Mutations in a minibinder against 6-carboxy-5,6,7,8-tetrahydropterin synthase

The surface this binder covers on 6-carboxy-5,6,7,8-tetrahydropterin synthase, from the Terrabacteria group, consists mainly of two stretches of strand and the nearby loops. It mixes small residues and histidines with charged side chains, a methionine and a tyrosine. The binder has 94 residues and meets this surface with its own strands.

Target sequence: MYEVGVIAQFEAAHRLEGNFGPATRMHGHTYRLEAIVSGERLQADGTLFDITRLQEAVNAIVADLHYRDLGTVAGLENVNTTAENVARYCWDRIAAAIRGVGLMTLTVRIWENPQAFASYQSRLEG

Starting binder sequence: QNAEIGVLPDPDYTLATVRFDDGNLVFFFFDNDGNPDDTYFNVVDADDGLVKTYDLDDPGASDDDYELALEALELAEAAGVDAAAALRALRRRR

The predicted pose of the binder on its target:
């Protein structure tokens, strides 16, 4: 299994609904986003796929989320903005941007701090 | 100090985000009625991502966090945030 990945950071604020103690007050994080594509077969040129497509998709997400209140972002305004739901949001947008790359798996990890992450992983539909 | 500044106005509040070149980060959450008692800020550490939350009228912040917040708030005002009342409140600690 080969992997290629892109890492990015963005700063954003959010608050959580429910029994989350201090996290129910609006607050901010530096988020780390990791996007990893994995597959079993290389192309004839020795690459898994064109990593610049992944970089461009990640750059677009950062541009949409950076310095935002995540609860106001289209696609996130109807969910609790947990790291899990942010990971799924990013996954859906990246998957749409890199459609047609064959039978590969995309993993998105979201870190709200350097110690812990949540992730969403699923196969890319061809 | 060089810093990136983002400002997001909302009908109910204003979010100002100040990221310094060393990676330290301050978020200001301004109540739109201009009352500094309802304004607060986060200091986010560049290395461990630890988020500390302080109220402007009783910040309780360390000297380092206070000076970072003061510099950040001055930069936010220079970028167009209506921060005069918040600056007066923060400066009263000194």
């Amino acid at each position: 299994m080969y992997e290629v990945g892109v890492i990015a950071q963005f700063e954003a604020a959010h608050r959580l609904e429910g029994n989350f103690g201090p996290a129910t007050r609006m607050h901010g994080h530096t988020y780390r986003l990791e996007a990893i594509v994995s597959g079993e077969r290389l192309q004839a040129d020795g690459t898994l796929f064109d990593i610049t497509r992944l970089q461009e998709a990640v750059n677009a997400i950062v541009a949409d989320l950076h310095y935002r209140d995540l609860g106001t972002v289209a696609g996130l305004e109807n969910v609790n903005t947990t790291a899990e739901n942010v990971a799924r949001y990013c996954w859906d947008r990246i998957a749409a941007a890199i459609r047609g790359v064959g039978l590969m798996t995309l993993t998105v990890r979201i870190w709200e701090n350097p110690q812990a992450f949540a992730s969403y992983q699923s196969r890319l539909e061809g | 100090q060089n810093a990136e500044i983002g400002v997001l106005p909302d009908p109910d509040y204003t979010l100002a985000t100040v990221r310094f070149d060393d990676g330290n980060l301050v978020f200001f959450f301004f109540d739109n009625d201009g009352n500094p008692d309802d304004t607060y800020f986060n200091v986010v550490d560049a290395d461990d991502g630890l988020v500390k939350t302080y109220d402007l009228d009783d910040p309780g912040a360390s000297d380092d966090d206070y000076e970072l917040a003061l510099e950040a708030l001055e930069l936010a005002e220079a970028a167009g945030v209506d921060a005069a009342a918040a600056l007066r409140a923060l400066r009263r600690r000194r």

All structures and outcomes here are computed, and none is measured. Every mutation is in the binder, and each variant is built on the best design so far and compared with it.

The first variant has tyrosine in place of Val51, which only grazes the target's Gly28 and His29. Predicted affinity is much higher, and the mutation is kept. Tyr51 lies against target His27 and His29, and binder Leu50 gains contact with target Asn113. The added packing may help, but the gain could also come from removing a valine that suits this site poorly.

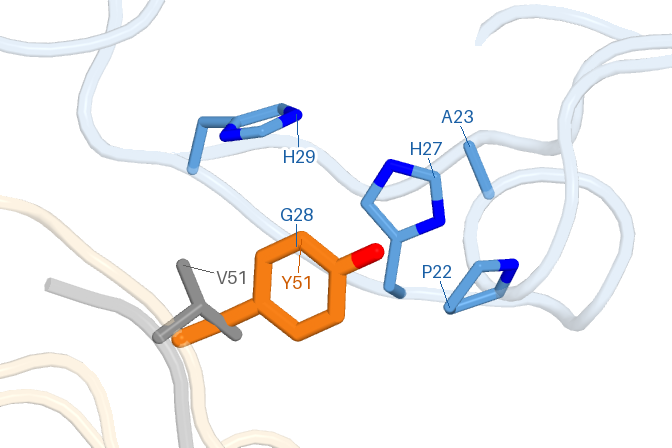
Tyrosine (orange) in place of Val51 (gray), with target His27, Gly28 and His29 in blue. Here and below, any dashes link polar atoms that lie close in one sampled model; the discussion ignores those that don't recur across predictions.

Next comes isoleucine in place of Glu4, a first-strand residue that rests on target Tyr67 and hydrogen-bonds to it. This scores below the best design so far. Isoleucine keeps the packing but cannot make the hydrogen bond, which probably accounts for some of the loss. The bonds from binder Tyr40 to target Met26 and from binder Asp48 to target Gln115 also disappear.

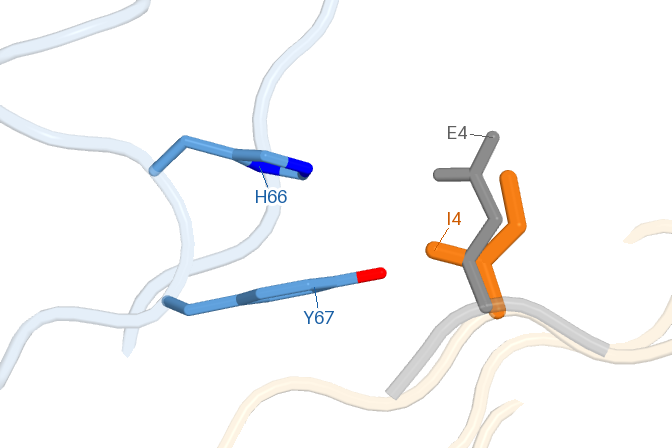
Isoleucine in place of Glu4, beside target His66 and Tyr67.

Tyrosine in place of Glu4 changes the same partner of target Tyr67. Predicted affinity is again lower. The new ring hardly meets Tyr67, and binder Asp48 loses its bond to target Gln115. Both results suggest that glutamate's hydrogen bond is worth more here than nonpolar bulk, and Glu4 stays.

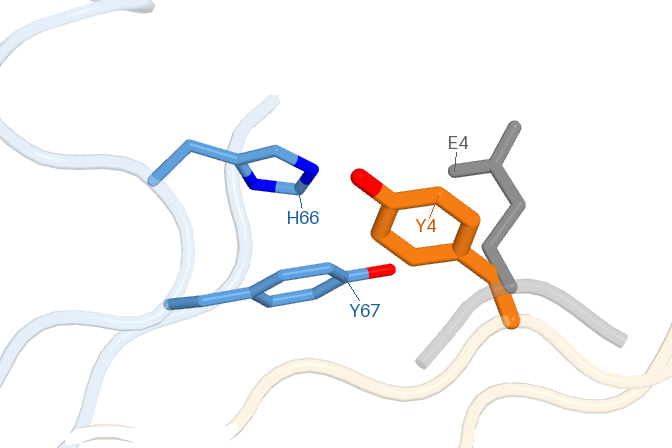
Tyrosine in place of Glu4, with target His66 and Tyr67.

In a binder loop, tyrosine goes in place of Asp48, whose backbone hydrogen-bonds to target Gln115. The variant is inferior by the score and is dropped. Tyr48 only brushes target Asn113, Pro114 and Gln115, the backbone bond is gone, and binder Leu50 leaves Asn113. Aspartate may favor the loop shape that makes these contacts possible.

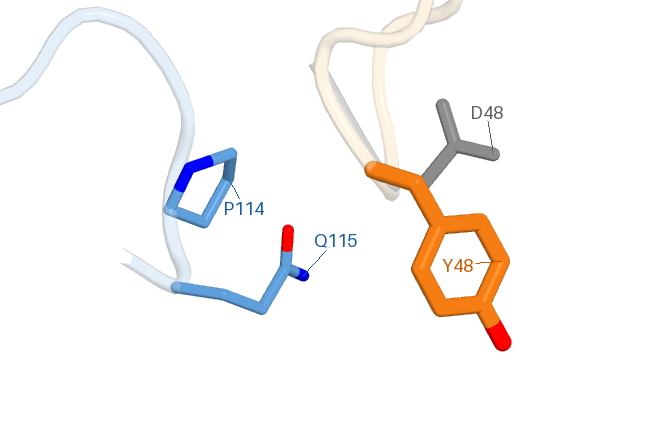
Tyrosine in place of Asp48, near target Pro114 and Gln115.

One position along, proline in place of Gly49 alters a residue in faint contact with target Glu112, Asn113 and Pro114. It scores far below the best design so far. No reliable bound arrangement is predicted, so there are no new contacts to inspect. Glycine allows backbone angles that proline's ring forbids, and the start of the fifth strand may need them.

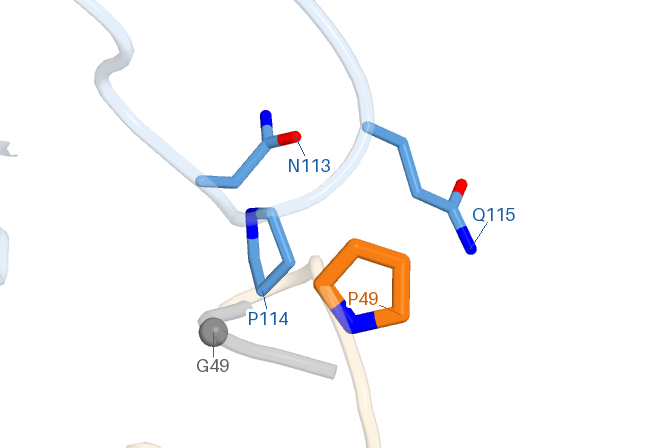
Proline in place of Gly49, with target Asn113, Pro114 and Gln115.

Another variant combines lysine in place of Phe27, tryptophan in place of Phe29 and tryptophan in place of Asp55. Between them, the phenylalanines cover target Glu11 to Ala13 and Met26 to His29, while the aspartate forms a salt bridge with target Arg25. Predicted affinity is much lower, and the binder cannot be placed with confidence. A buried charge, crowding or the loss of the salt bridge could each contribute.

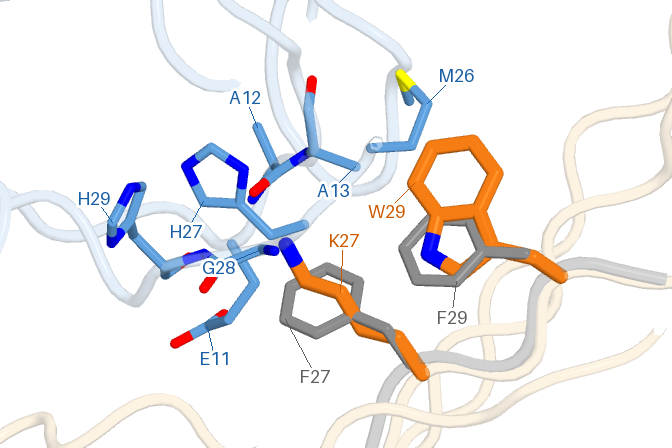
Tryptophan in place of Phe29 and lysine in place of Phe27, laid onto the earlier design's pose, with target Glu11 to Ala13 and Met26 to His29.

Arginine in place of Leu15 comes together with serine in place of Asn42 and glutamine in place of Asp55. On the target, the leucine touches Ala13 and Arg68, the asparagine touches His27 and bonds to the Gly28 backbone, and the aspartate pairs with Arg25. By the score, this variant is far inferior. Its modelled complex is too uncertain to read. Arginine might be repelled by target Arg68, but its effect cannot be separated from the other two.

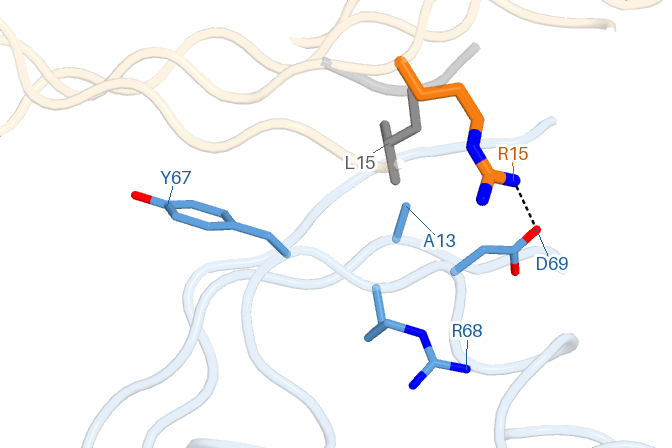
Arginine in place of Leu15, near target Ala13, Tyr67, Arg68 and Asp69.

The next combination is leucine in place of Phe27, aspartate in place of Phe29 and aspartate in place of Gly49. It changes both rings over the target's strands and the glycine beside target Asn113. It scores far below the best design so far and yields no dependable pose. Burying a carboxylate or restricting the backbone could be responsible. Tyr51 remains the only mutation carried forward.

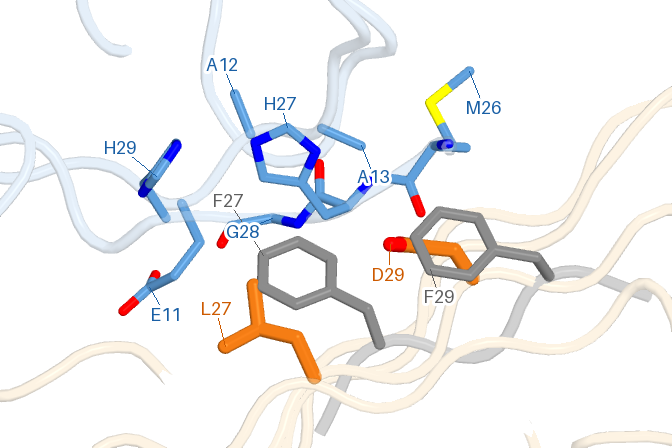
Leucine in place of Phe27 and aspartate in place of Phe29, with target Glu11 to Ala13 and Met26 to His29.

On the first strand, leucine goes in place of Asp10, which has no consistent contact with the target. Predicted affinity is much higher, making this the best design so far. Leu10 settles against target Asp69 and Thr72. A likely reason for the gain is the removal of a negative charge near the negative Asp69, with the new packing perhaps secondary.

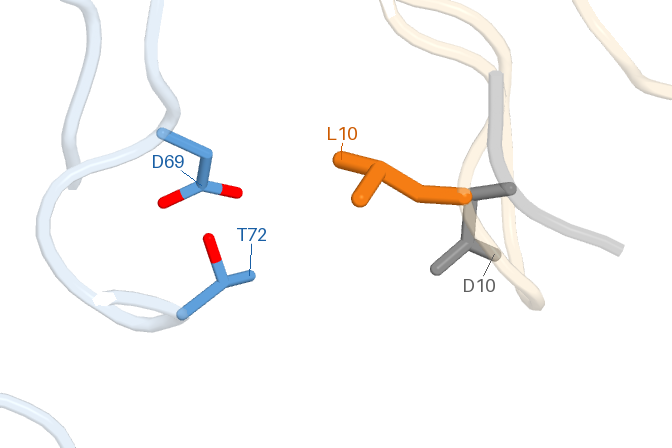
Leucine in place of Asp10, beside target Asp69 and Thr72.

Alanine in place of Thr53 trims a fifth-strand side chain that just reaches target Arg25. The score is about level, and threonine stays. Ala53 makes no lasting target contact, and binder Leu15 loses its contact with target Asp69. Neither interaction seems to contribute much.

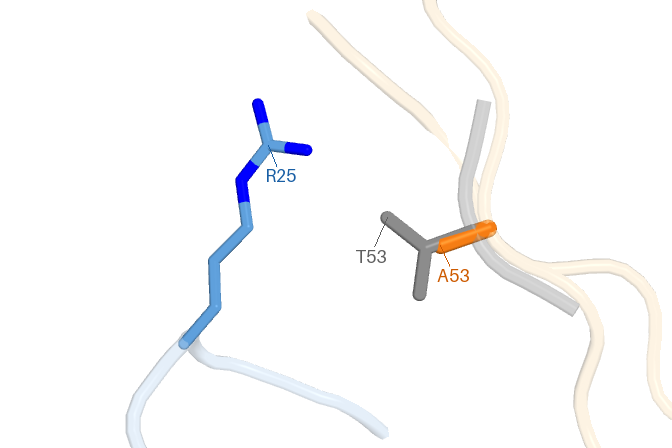
Alanine in place of Thr53, near target Arg25.

Glutamine in place of Leu8 is tried with valine in place of Leu25 and phenylalanine in place of Tyr40. On the target, the first leucine touches Arg68, the second touches Glu11, and the tyrosine lies on Arg25 and Met26, bonding to the latter's backbone. The variant scores above the best design so far, and all three mutations are kept.

Gln8 still meets target Arg68 and adds hydrogen bonds to target Thr72 and the Asp69 backbone. Binder Val25 and Phe40 keep their packing partners, though phenylalanine lacks the hydroxyl for the old bond. The glutamine's bonds are a plausible source of the gain, but no variant isolates them.

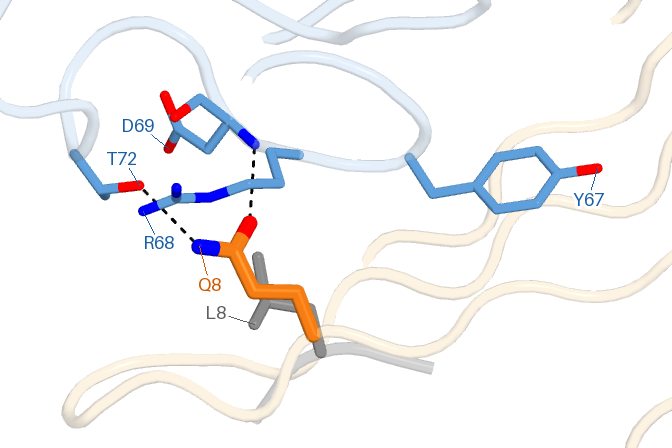
Glutamine in place of Leu8, with target Tyr67, Arg68, Asp69 and Thr72.

Back in the loop, glutamine in place of Asp48 changes the residue whose backbone bonds to target Gln115. Predicted affinity is essentially unchanged, so aspartate stays. Glutamine preserves the bond that tyrosine loses, which suggests that backbone position matters more here than charge.

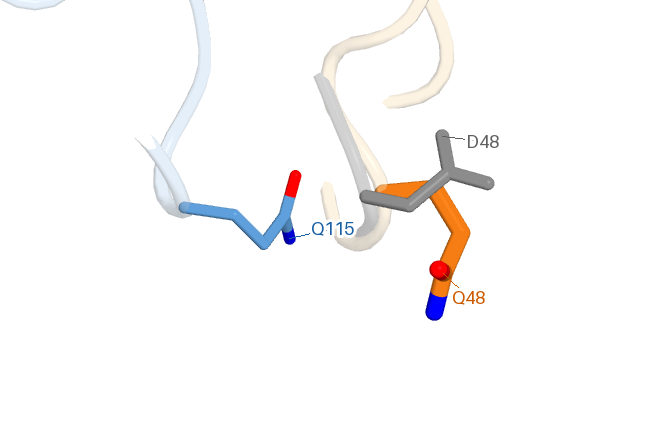
Glutamine in place of Asp48, beside target Gln115.

Isoleucine in place of Phe29 removes a third-strand ring that contacts target Ala13, Met26 and His27. The two designs score about the same, and Phe29 is retained. Isoleucine reaches only Met26, but binder Tyr13 now touches that methionine too, possibly making up for the smaller side chain.

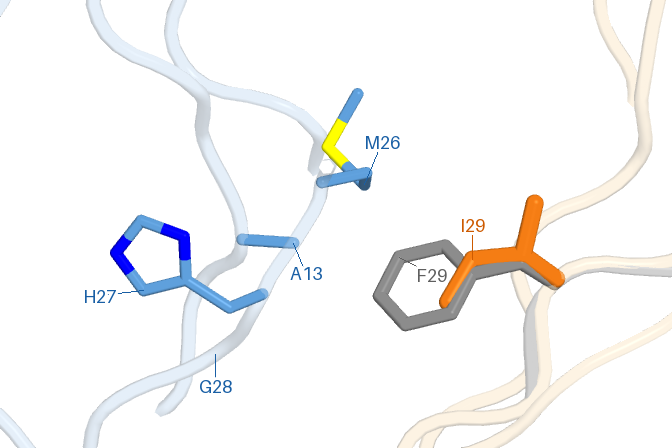
Isoleucine in place of Phe29, with target Ala13, Met26, His27 and Gly28.

On the second strand, lysine goes in place of Tyr13, a hydrogen-bond partner of target Asp69. Predicted affinity hardly moves, and the mutation is not kept. Lys13 forms a salt bridge with that aspartate, while binder Leu15 loses contact with it. One polar interaction appears to stand in for the other.

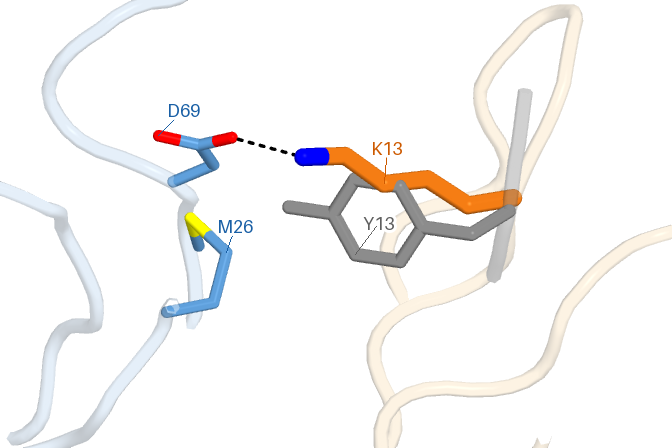
Lysine in place of Tyr13, near target Met26 and Asp69.

Serine in place of Tyr51 takes away the ring lying on target His27 and His29. The variant scores about level with the best design so far, which keeps its tyrosine. Serine only skims target His27 and Gly28, and the contacts of binder Phe27 with target His29 and binder Leu50 with target Asn113 are lost. The contacts do not explain this tolerance, so the earlier gain over valine cannot simply be credited to the ring.

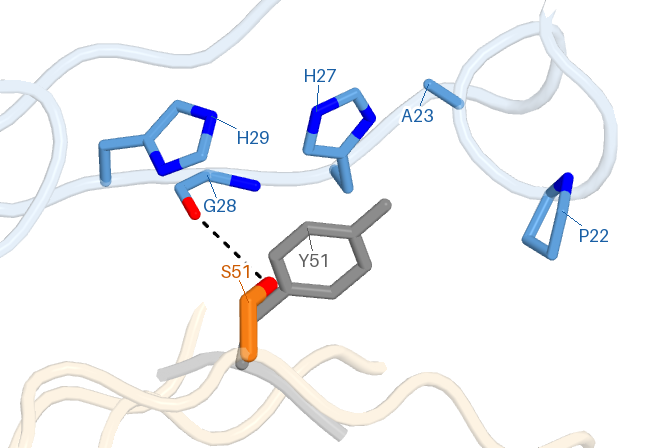
Serine in place of Tyr51, with target His27, Gly28 and His29.

Tryptophan in place of Phe27 enlarges the ring over target Glu11, Ala12, Gly28 and His29. Predicted affinity is comparable, and phenylalanine stays. Trp27 picks up target Ala13 and gives up His29. The small target side chains here probably leave room for either ring.

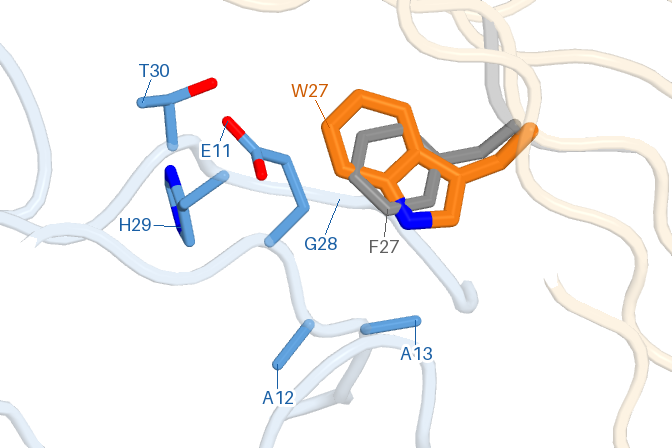
Tryptophan in place of Phe27, with target Glu11 to Ala13 and Gly28 to Thr30.

On the fourth strand, tyrosine goes in place of Asn42, which touches target His27 and hydrogen-bonds to the Gly28 backbone. The result is far inferior by the score. Tyr42 contacts target Met26 and His27 and bonds to the Met26 backbone instead. Binder Leu50 and Thr53 lose contact with target Asn113 and Arg25, respectively. The short amide seems to fit a spacing that the large ring disturbs.

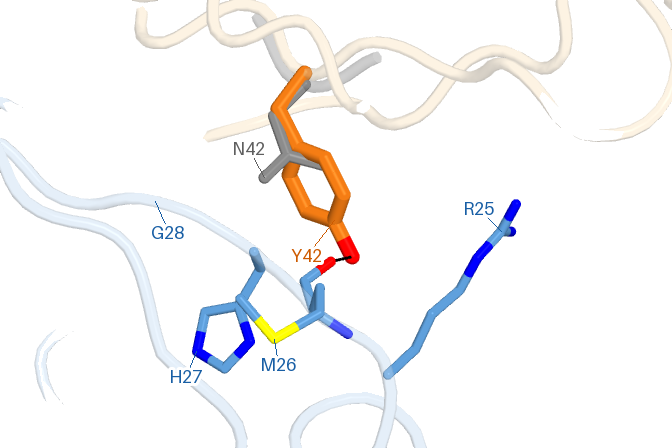
Tyrosine in place of Asn42, beside target Arg25, Met26, His27 and Gly28.

Asparagine in place of Leu10 changes a side chain now resting on target Thr72. Predicted affinity stays about the same, and leucine is retained. Asn10 makes only glancing contact with target Asp69 and Thr72, while binder Tyr13 gains packing against Asp69. Asparagine resembles aspartate without the charge, so this supports charge removal as the main benefit at this position.

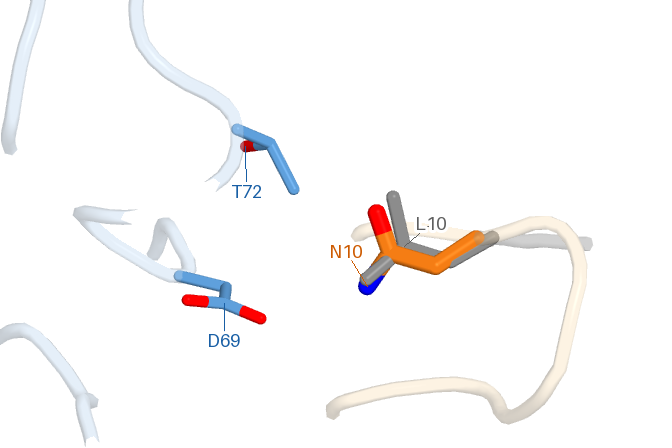
Asparagine in place of Leu10, near target Asp69 and Thr72.

The best design overall carries Gln8, Leu10, Val25, Phe40 and Tyr51. Its predicted affinity is much higher than that of the start, and its interface is modelled with confidence.

Final binder sequence: QNAEIGVQPLPDYTLATVRFDDGNVVFFFFDNDGNPDDTFFNVVDADDGLYKTYDLDDPGASDDDYELALEALELAEAAGVDAAAALRALRRRR

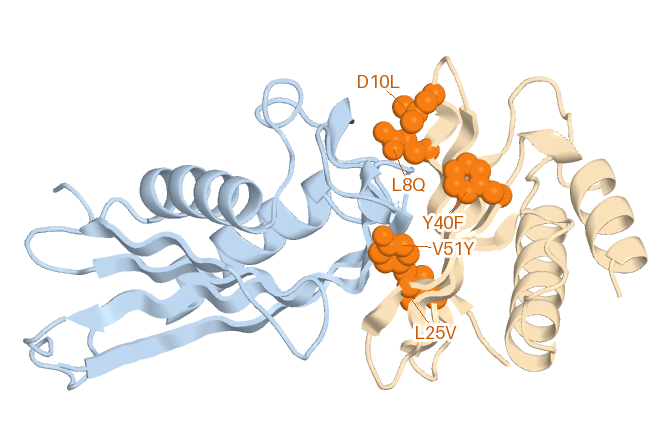
The whole final complex, with the target pale blue, the binder pale orange and the side chains that differ from the start as orange spheres.

For this target, the predictions favor a binder that covers the strands with nonpolar side chains and surrounds them with well-placed polar ones. Binder positions 27 and 29 supply much of that cover, helped by Leu15 and Phe40. Phenylalanine or tryptophan serves at 27, and phenylalanine or isoleucine at 29. At 51, tyrosine is strongly favored over valine, although serine does about as well in a later design.

Among the polar contacts, the predictions favor binder Asn42 against the target's Gly28 backbone, Glu4 against target Tyr67, and a residue at 48 that preserves the backbone bond to target Gln115. Around target Asp69, they favor an uncharged residue at binder position 10 and accept tyrosine or lysine at 13, while Gln8 is supported only as part of a combination. The best design also keeps salt bridges from binder Arg19 to target Glu11 and from binder Asp55 to target Arg25, though neither is tested alone.

The predictions count against aspartate at binder position 10, isoleucine or tyrosine at 4, tyrosine at 42 or 48, and proline at 49. Charges at 15, 27 and 29 also look risky, but that evidence comes only from variants with several mutations.